The target is a response regulator from Vibrio.

Target sequence: NKRTIMVVDDNESLRKFTAMLLEKQGFEVIQTEDGQQAISALDTNDIDLILMDIEMPVMDGVETSRRIRVSNKPYASVPIIAHTGDSSPVTLDKIGSSGMSDFIVKPADKNRLFDKIANWI

Starting nanobody, numbered sequentially along its chain: EVQLVESGGGLVQPGGSLRLSCAASDYTFSIYLMGWYRQAPGKGREFVAAINIFGITAYADSVKGRFTISRDNSKNTVYLQMNSLRAEDTAVYYCAAVVLSNFSKNYWGQGTQVTVSS

In silico complex, binder last:
């Protein structure tokens, strides 16, 4: 049963590298570059989990998670794992208050990433 | 600020080999991910290969088995060994890097031309 993960990250190299690791592990991957693209992709795709960068232009990950959670859409409860380079208490509080499911700190080795994902799908 | 300088491009016959190098000039940053993209005339830029700080590599399907990426941390340099080159490998090859201190920034080199032609 092939699961679909959306990788949301504005950094082209990091986004593509992450997607390739996930694809090698057997996932289908949808890549988006900001929160607005992420929501548009949710409207047109069945997505099992979102790996969400926090620091993005246009619409950051905190606002994106908030919008997803308050939507009246089937995907409102989709697992969202924050993928953050900033583990400060302020950022972790924002992750929690925006309704994200979990977090992983950049840089994460692939096994840590896969273990986090397995907890939620 | 990280500066990336590519070298090693050139003209080569089909079936030939080239080795690209990309050196990062600023040792005050730890580089998380280095890799290569390419852009053929009239086409979008496509991912070729990358290697991260943990030594994990990823390759586009079109180059698997023919291209090998490696890094030399003592020189802040990444290499792309390109074997069994084909006409469709003709492109400008760009080095890219992501540093540990700023995961939002993707640094790009100026590009080096690879031309595969008989």
């Amino acid at each position: 049963n092939k699961r679909t993960i959306m990788v949301v990250d504005d950094n082209e190299s990091l986004r593509k590298f992450t997607a390739m690791l996930l694809e090698k592990q057997g996932f289908e991957v949808i890549q988006t570059e900001d929160g607005q693209q992420a929501i548009s992709a949710l409207d047109t795709n069945d997505i099992d989990l979102i790996l969400m960068d926090i620091e993005m232009p246009v619409m950051d990950g905190v606002e994106t998670s908030r919008r997803i959670r308050v939507s009246n859409k089937p995907y409102a409860s989709v697992p969202i794992i924050a993928h953050t380079g900033d583990s400060s208490p302020v950022t972790l509080d924002k992750i929690g208050s925006s309704g994200m499911s979990d977090f992983i700190v950049k840089p994460a080795d692939k096994n840590r990433l896969f273990d986090k994902i397995a907890n939620w799908i | 600020e990280v500066q990336l300088v590519e070298s090693g491009g050139g003209l080569v016959q089909p079936g030939g080999s080239l080795r690209l190098s990309c050196a990062a000039s600023d040792y005050t940053f730890s580089i998380y991910l280095m890799g290569w993209y390419r852009q053929a005339p009239g086409k979008g830029r496509e991912f070729v290969a990358a290697i991260n700080i943990f030594g994990i590599t990823a390759y586009a399907d079109s180059v698997k088995g023919r291209f090998t990426i490696s890094r030399d941390n003592s020189k802040n340099t990444v290499y792309l060994q390109m074997n069994s080159l084909r006409a469709e490998d003709t492109a400008v090859y760009y080095c890219a890097a992501v540093v540990l201190s700023n995961f939002s920034k993707n640094y790009w080199g100026q590009g080096t031309q690879v031309t595969v032609s008989s």

Every structure and every verdict on binding here comes from computation, not from measurement.

## Trial 1: I56A and V98P

The binder's Ile56, in CDR2, rests against the target's Phe17, while Val98 in CDR3 grazes target residues Asn11, Ser13 and Leu14. What happens with I56A and V98P?

The variant scores far below the starting design, which remains the reference, our best design so far. No reliable complex is predicted. Alanine may give up useful contact, or proline may distort the base of CDR3.

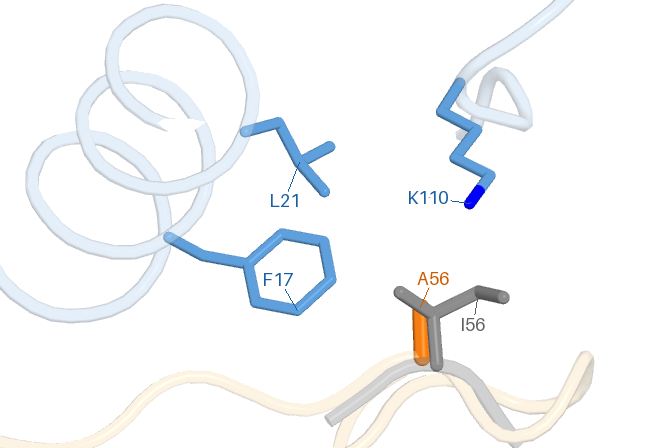
I56A beside target Phe17, Leu21 and Lys110, with the old side chain gray, the new one orange and target residues blue. Only one of the repeated predictions is pictured each time, with dashes for its possible hydrogen bonds; a bond that most other predictions lack is treated as absent in the text.

## Trial 2: N52D and K105I

Asn52 in CDR2 lies against the target's Phe17, and Lys105 in CDR3 hydrogen-bonds through its backbone to the target's Asn11. How do N52D and K105I fare?

Computed binding goes up, and this becomes the reference. Asp52 still meets Phe17 and Ile105 keeps the backbone bond, so the contacts do not explain the gain or say which substitution supplies it.

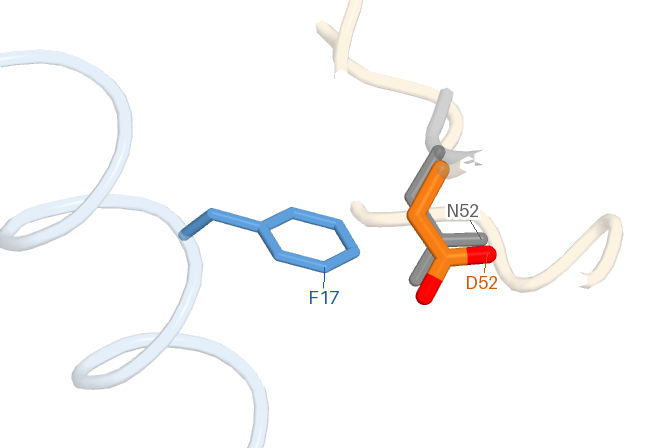
N52D next to the target's Phe17.

## Trial 3: I56N and L100V

The binder's Ile56 now touches target Phe17 and Lys110, and Leu100 in CDR3 leans on target Pro107. What should we expect from I56N and L100V?

The pair is predicted to bind more tightly and is carried forward. Asn56 hydrogen-bonds to the target's Asp109 while staying against Lys110, and Val100 moves to the target's Lys106. An amide plausibly suits that charged patch, though either substitution could be responsible.

Their surroundings shift too. The binder's Asn102 and Phe103 reach target Asp86 and Glu55 respectively, and a backbone bond to target Asn11 passes from Phe103 to Ser104. The binder's Tyr37 leaves target Glu12, and its Val98 leaves target Leu14.

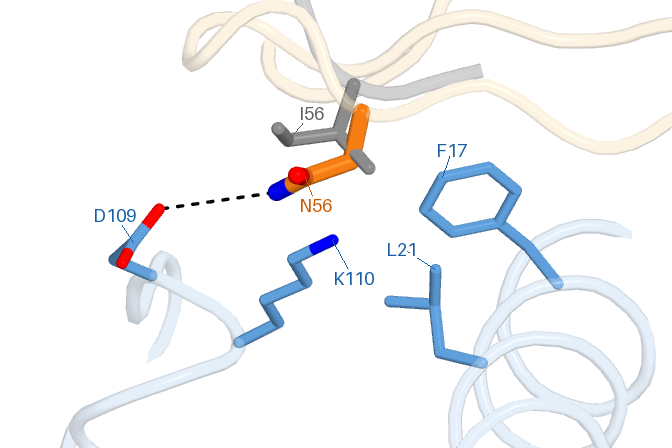
I56N among target Phe17, Leu21, Asp109 and Lys110.

## Trial 4: A50W and F54S

In CDR2, Ala50 sits against the target's Phe17, and Phe54 covers the target's Pro107, Ala108 and Asp109. What if A50W adds one aromatic side chain while F54S removes another?

Computed binding drops sharply, and the variant has no convincing placement. Tryptophan may crowd Phe17, and serine probably cannot cover the loop as a ring does. The reference stands.

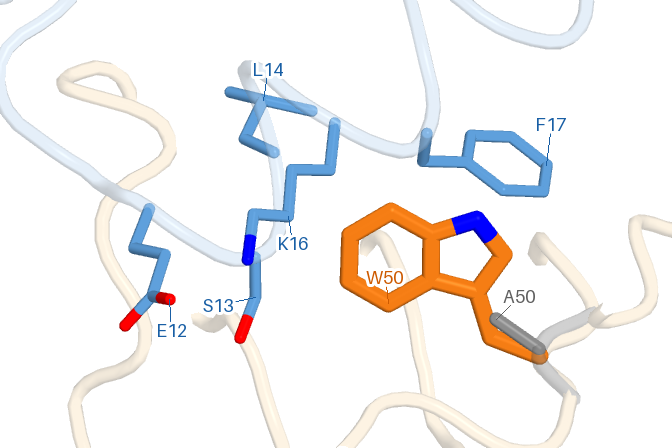
A50W, laid onto the earlier design's pose, near target Ser13, Lys16 and Phe17.

## Trial 5: F54I and N102V

Suppose the binder's Phe54, spanning target Pro107 to Asp109, changes but stays hydrophobic. How does F54I do alongside N102V, which replaces a CDR3 residue touching target Asp86?

It scores far below the reference. Ile54 retains only Asp109, and Val102 meets target Glu55. The binder's Val98 gains target Asn11, but its Asn56 and Thr57 lose their hydrogen bonds to target Asp109 and Lys24. The broad ring may help seat CDR2, although Val102 could share the blame.

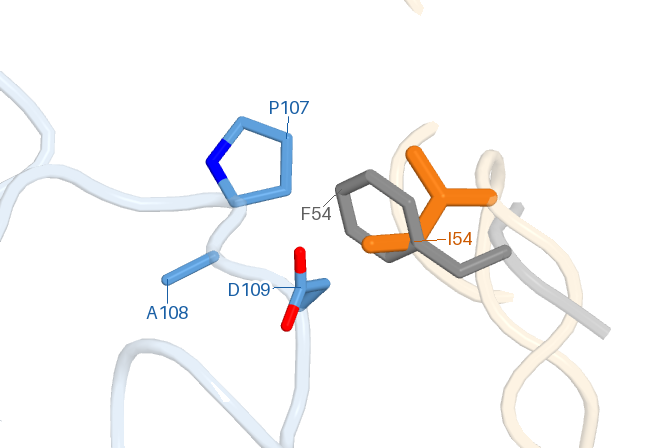
F54I against target Pro107, Ala108 and Asp109.

## Trial 6: Y59V and N102K

Tyr59 in CDR2 only brushes the target's Met20, while the binder's Asn102 touches target Asp86. Where do Y59V and N102K take us?

Computed binding is about unchanged, and neither is kept. Val59 still brushes Met20, and Lys102 lies against Asp86 without forming a salt bridge. Putting opposite charges close together does not guarantee a gain.

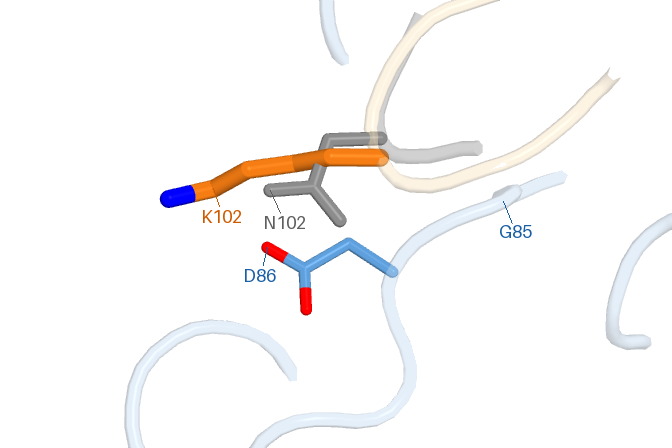
N102K beside target Gly85 and Asp86.

## Trial 7: Y32D and I105L

Tyr32 in CDR1 contacts the target's Leu14 and Pro107, and the binder's Ile105 skims target Asn11. What follows from Y32D and I105L?

The variant scores about level with the reference, which stays. Asp32 keeps Pro107 but not Leu14, Leu105 has no lasting contact, and the binder's Ser104 loses its hydrogen bonds to target Asn11 and Lys106. The contacts leave unexplained why these losses cost so little.

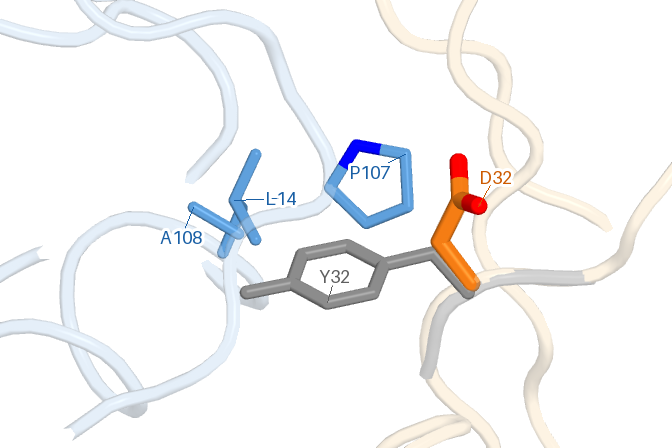
Y32D with target Leu14, Pro107 and Ala108.

## Trial 8: N56D and N102R

The binder's Asn56 bonds to target Asp109 and touches target Lys110, while its Asn102 rests on target Asp86. What do the charges of N56D and N102R bring?

Predicted binding holds roughly steady, so the reference is retained. Asp56 forms a salt bridge with Lys110, Arg102 bridges to target Glu55 and Asp86, and the binder's Ile53 reaches target Pro107. These bridges may only repay the cost of pulling water away from the charges.

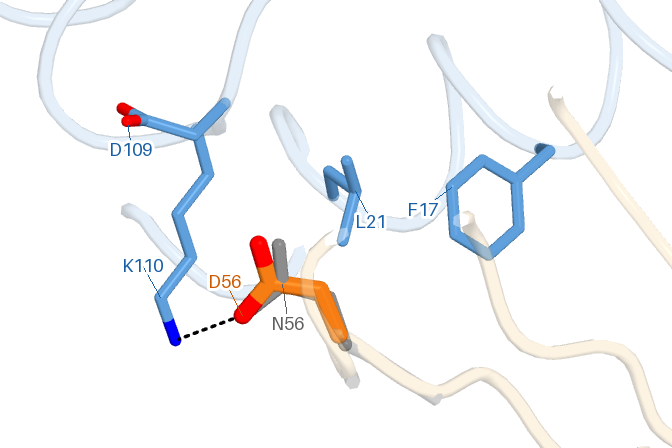
N56D among target Phe17, Leu21, Asp109 and Lys110.

## Trial 9: T57S and S104T

Thr57 in CDR2 makes a backbone hydrogen bond to target Lys24. Ser104 in CDR3 makes one to target Asn11 and also bonds to target Lys106. Does exchanging them, with T57S and S104T, matter?

Computed binding hardly moves, and the exchange is not adopted. Ser57 keeps its bond. Thr104 still bonds to Lys106 and touches Asn11, though without the backbone bond, and the binder's Tyr32 gains Lys106. Small hydroxyl side chains seem interchangeable here.

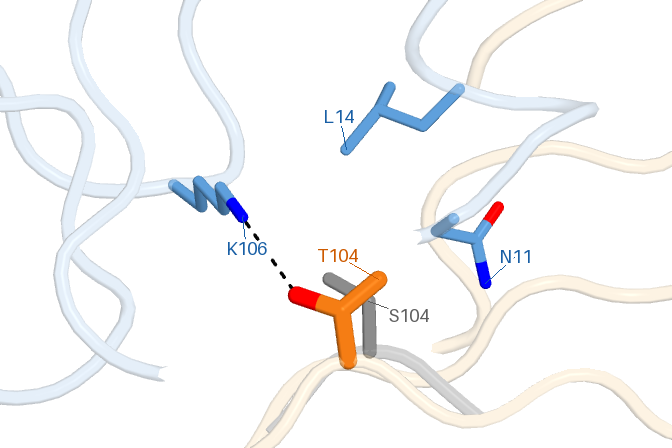
S104T near target Asn11, Leu14 and Lys106.

## Trial 10: V98R and I105T

The binder's Val98 lightly touches target Asn11 and Ser13, and its Ile105 just reaches Asn11. How do V98R and I105T do beside these polar residues?

They score far below the reference, with no dependable bound arrangement. As with proline earlier, replacing Val98 may disturb the base of CDR3, though neither trial changes it alone.

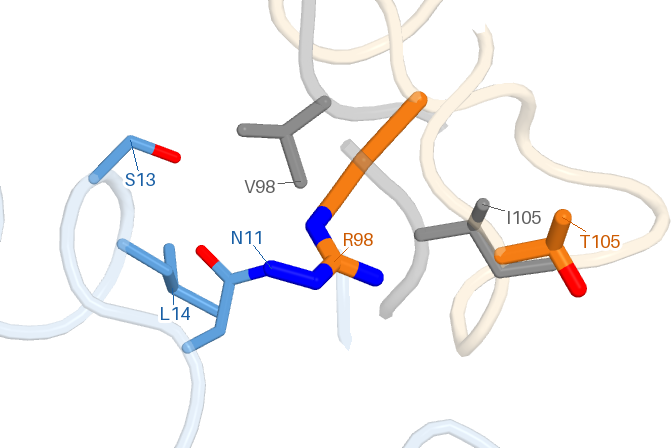
V98R and I105T with target Asn11, Ser13 and Leu14.

## Trial 11: T57I and S101L

The binder's Thr57 has its backbone bond to target Lys24, and Ser101 in CDR3 grazes target Gly85 and Asp86. What comes of the more hydrophobic T57I and S101L?

The variant is predicted to bind more weakly and is set aside. Ile57 loses the bond and only skims target Phe17 and Lys24, while Leu101 adds no contact. The missing bond is a plausible cause, since a side chain can influence where its backbone sits.

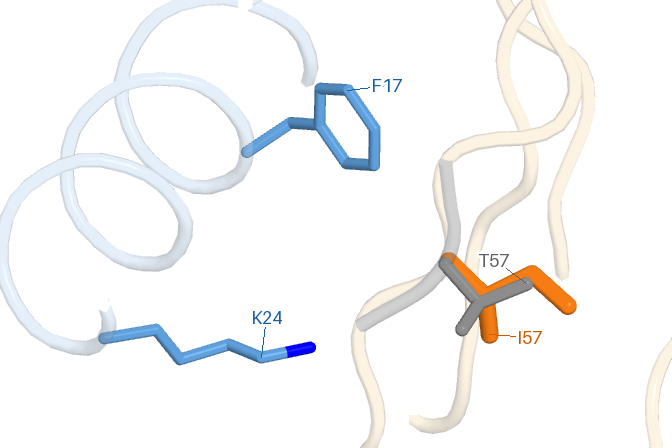
T57I beside target Phe17 and Lys24.

## Trial 12: A50W and T57Y

Return to the binder's Ala50, against target Phe17, and its Thr57, bonded to target Lys24. With Phe54 left in CDR2, what do A50W and T57Y do?

Computed binding goes down steeply. Tyr57 preserves the backbone bond, and Trp50 spreads over target Ser13, Lys16 and Phe17. In CDR3, however, Asn102 leaves target Asp86 and Ser104 loses its bond to target Lys106. The tryptophan may act as a wedge, although Tyr57 cannot be cleared.

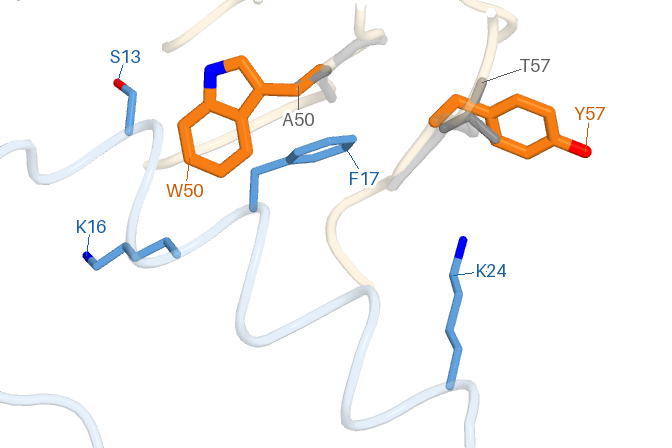
A50W and T57Y with target Ser13, Lys16, Phe17 and Lys24.

## Trial 13: D52W and S101Q

The binder's Asp52 adjoins target Phe17, and its Ser101 sits at the edge of target Gly85 and Asp86. How does the interface respond to D52W and S101Q?

The pair scores far below the reference and cannot be placed with confidence. Aromatic rings can stack, but they need room, and the space beside Phe17 may be too tight for tryptophan. Glutamine's share is unknown.

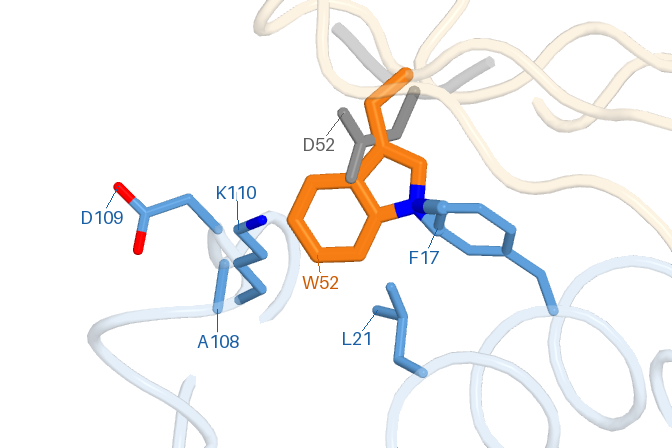
D52W amid target Phe17, Leu21 and Ala108 to Lys110.

## Trial 14: F54R and N56K

The binder's Phe54 lies along target Pro107 to Asp109, and its Asn56 bonds to that aspartate while touching target Lys110. What if F54R and N56K bring positive charge here?

Predicted binding is much weaker, and no trustworthy complex emerges. Asp109 might attract these side chains, but Lys110 could repel them, and both the ring and the amide are gone.

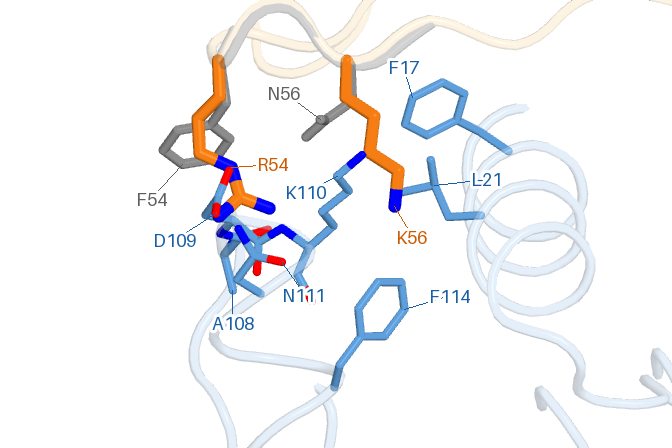
F54R and N56K, laid onto the earlier design's pose, near target Phe17, Asp109 and Lys110.

## Trial 15: N102G and N106R

In CDR3, Asn102 touches the target's Asp86 and Asn106 hydrogen-bonds to the target's Asn11. Which way do N102G and N106R move things?

This variant scores above the reference and replaces it. Arg106 forms a salt bridge with target Glu12 and a hydrogen bond with target Ser13, while Gly102 merely brushes target Glu55 and Gly85. The binder's Tyr32 gains target Lys106, and its Val100 gains Gly85. Arginine's reach and charge offer a likely explanation, but glycine's flexibility may also help the loop settle.

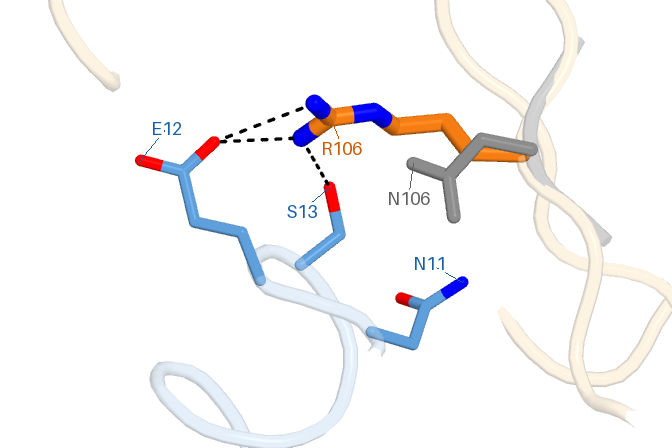
N106R beside target Asn11, Glu12 and Ser13.

## Trial 16: Y32W and V98Q

The binder's Tyr32 now contacts target Leu14, Lys106 and Pro107, and its Val98 rests on target Asn11. What is the effect of enlarging both, with Y32W and V98Q?

Computed binding falls a long way, leaving no credible pose to inspect. Position 32 accepts the smaller aspartate in trial 7 but may lack room for tryptophan. Alternatively, CDR3 may again be missing its valine.

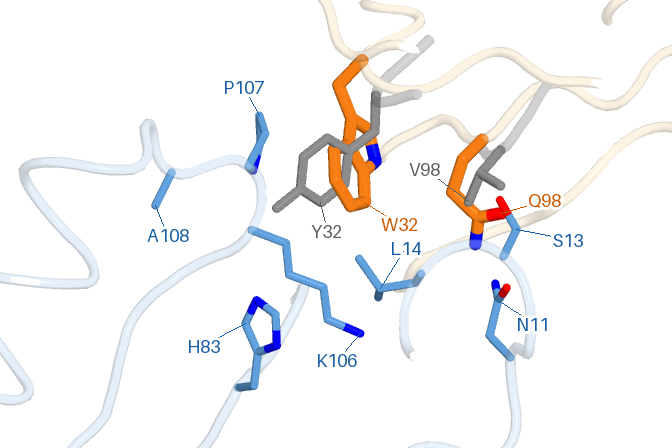
Y32W and V98Q with target Asn11, Leu14, Lys106 and Pro107.

## Trial 17: Y32N and D52Y

Take the same Tyr32, on target Leu14, Lys106 and Pro107, and the binder's Asp52, on target Phe17. What happens under Y32N and D52Y?

The result scores far below the reference, and its placement is uncertain. Since a small residue at 32 is tolerated earlier, suspicion falls on Tyr52, which may crowd Phe17 as proposed for tryptophan.

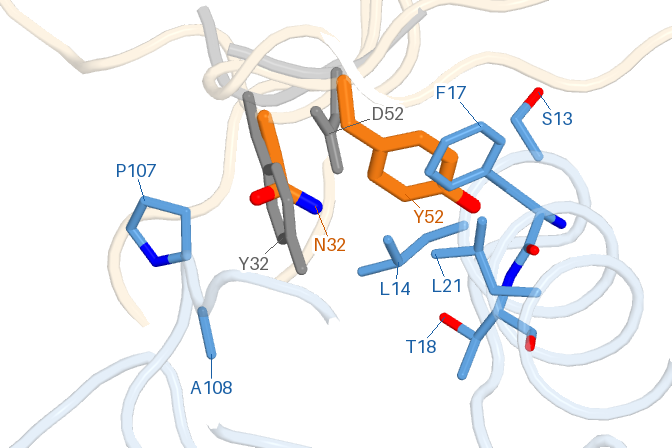
Y32N and D52Y, laid onto the earlier design's pose, near target Leu14, Phe17 and Pro107.

## Trial 18: A50G and F54L

The binder's Ala50 meets target Phe17, and its Phe54 spans target Pro107 to Asp109. How does trimming them, with A50G and F54L, turn out?

The variant is predicted to bind far more weakly. Gly50 scarcely reaches Phe17, and Leu54 holds only Asp109. The binder's Asn56 loses its bond to Asp109, and its Tyr32 parts from target Lys106. Leucine's resemblance to isoleucine here suggests that the ring's shape matters, though the lost methyl at 50 may count too.

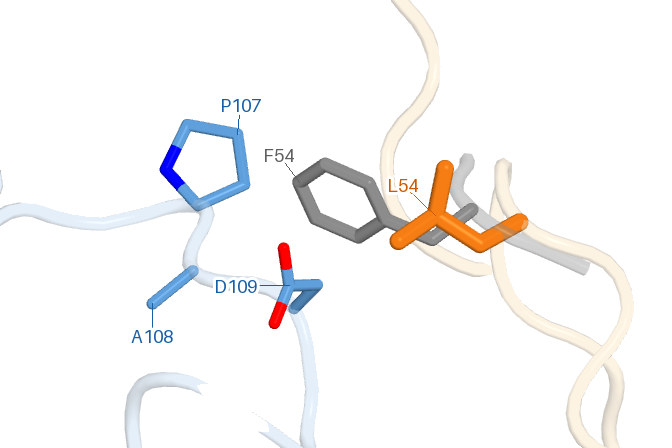
F54L against target Pro107, Ala108 and Asp109.

## Trial 19: N56R and G102A

The binder's Asn56 bonds to target Asp109 and touches target Lys110, while its Gly102 skims target Glu55 and Gly85. What do N56R and G102A produce?

Computed binding goes far down, with no reliable complex. Position 102 accommodates lysine and arginine in earlier designs, which points toward Arg56, a long cation beside Lys110. Still, the present loop may depend on glycine.

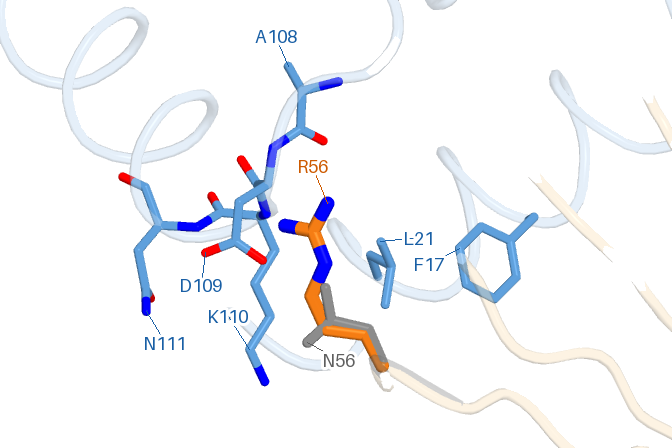
N56R, laid onto the earlier design's pose, near target Phe17, Asp109 and Lys110.

## What the predictions favor

The best design is the reference from trial 15. It carries N52D, I56N, L100V, N102G, K105I and N106R, scores far above the start and has a confidently predicted interface.

Final sequence: EVQLVESGGGLVQPGGSLRLSCAASDYTFSIYLMGWYRQAPGKGREFVAAIDIFGNTAYADSVKGRFTISRDNSKNTVYLQMNSLRAEDTAVYYCAAVVVSGFSIRYWGQGTQVTVSS

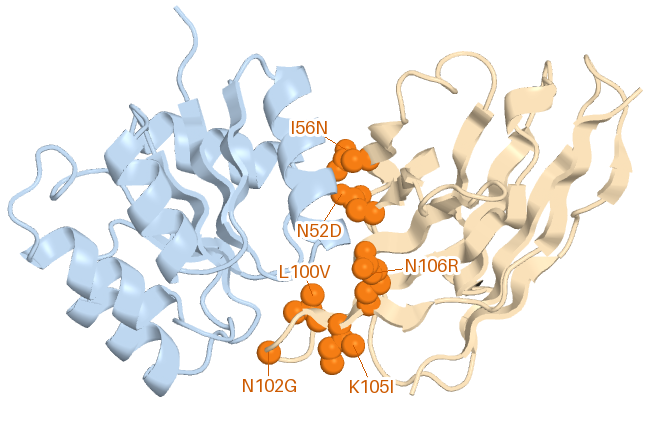
The final complex, with the target pale blue, the binder pale orange and side chains that differ from the start as orange spheres.

Because substitutions come in pairs, each positional preference is an inference. The target's hydrophobic Phe17 and Met20 are covered by the binder's Leu33, Phe47, Ala50, Asp52 and Ala58, and the predictions favor alanine at 50 and a compact residue at 52. Along the target loop from Pro107 to Lys110, they favor phenylalanine at binder position 54 and a short polar residue, asparagine or aspartate, at 56. Threonine or serine at 57 suits the backbone bond to target Lys24.

In CDR3, the favored design keeps Val98 against target Asn11, Val100 against target Gly85 and Lys106, and Phe103 against target Glu55 and Met56. It places a small hydroxyl side chain at 104 to bond with Lys106, and combines Gly102 with an Arg106 that reaches target Glu12 and Ser13.

The predictions argue against large aromatics at binder positions 50 and 52, losing the ring at 54, long positive side chains at 56 and replacing Val98. Extra contacts or salt bridges do not by themselves raise computed binding, so each new side chain is best judged together with what it displaces.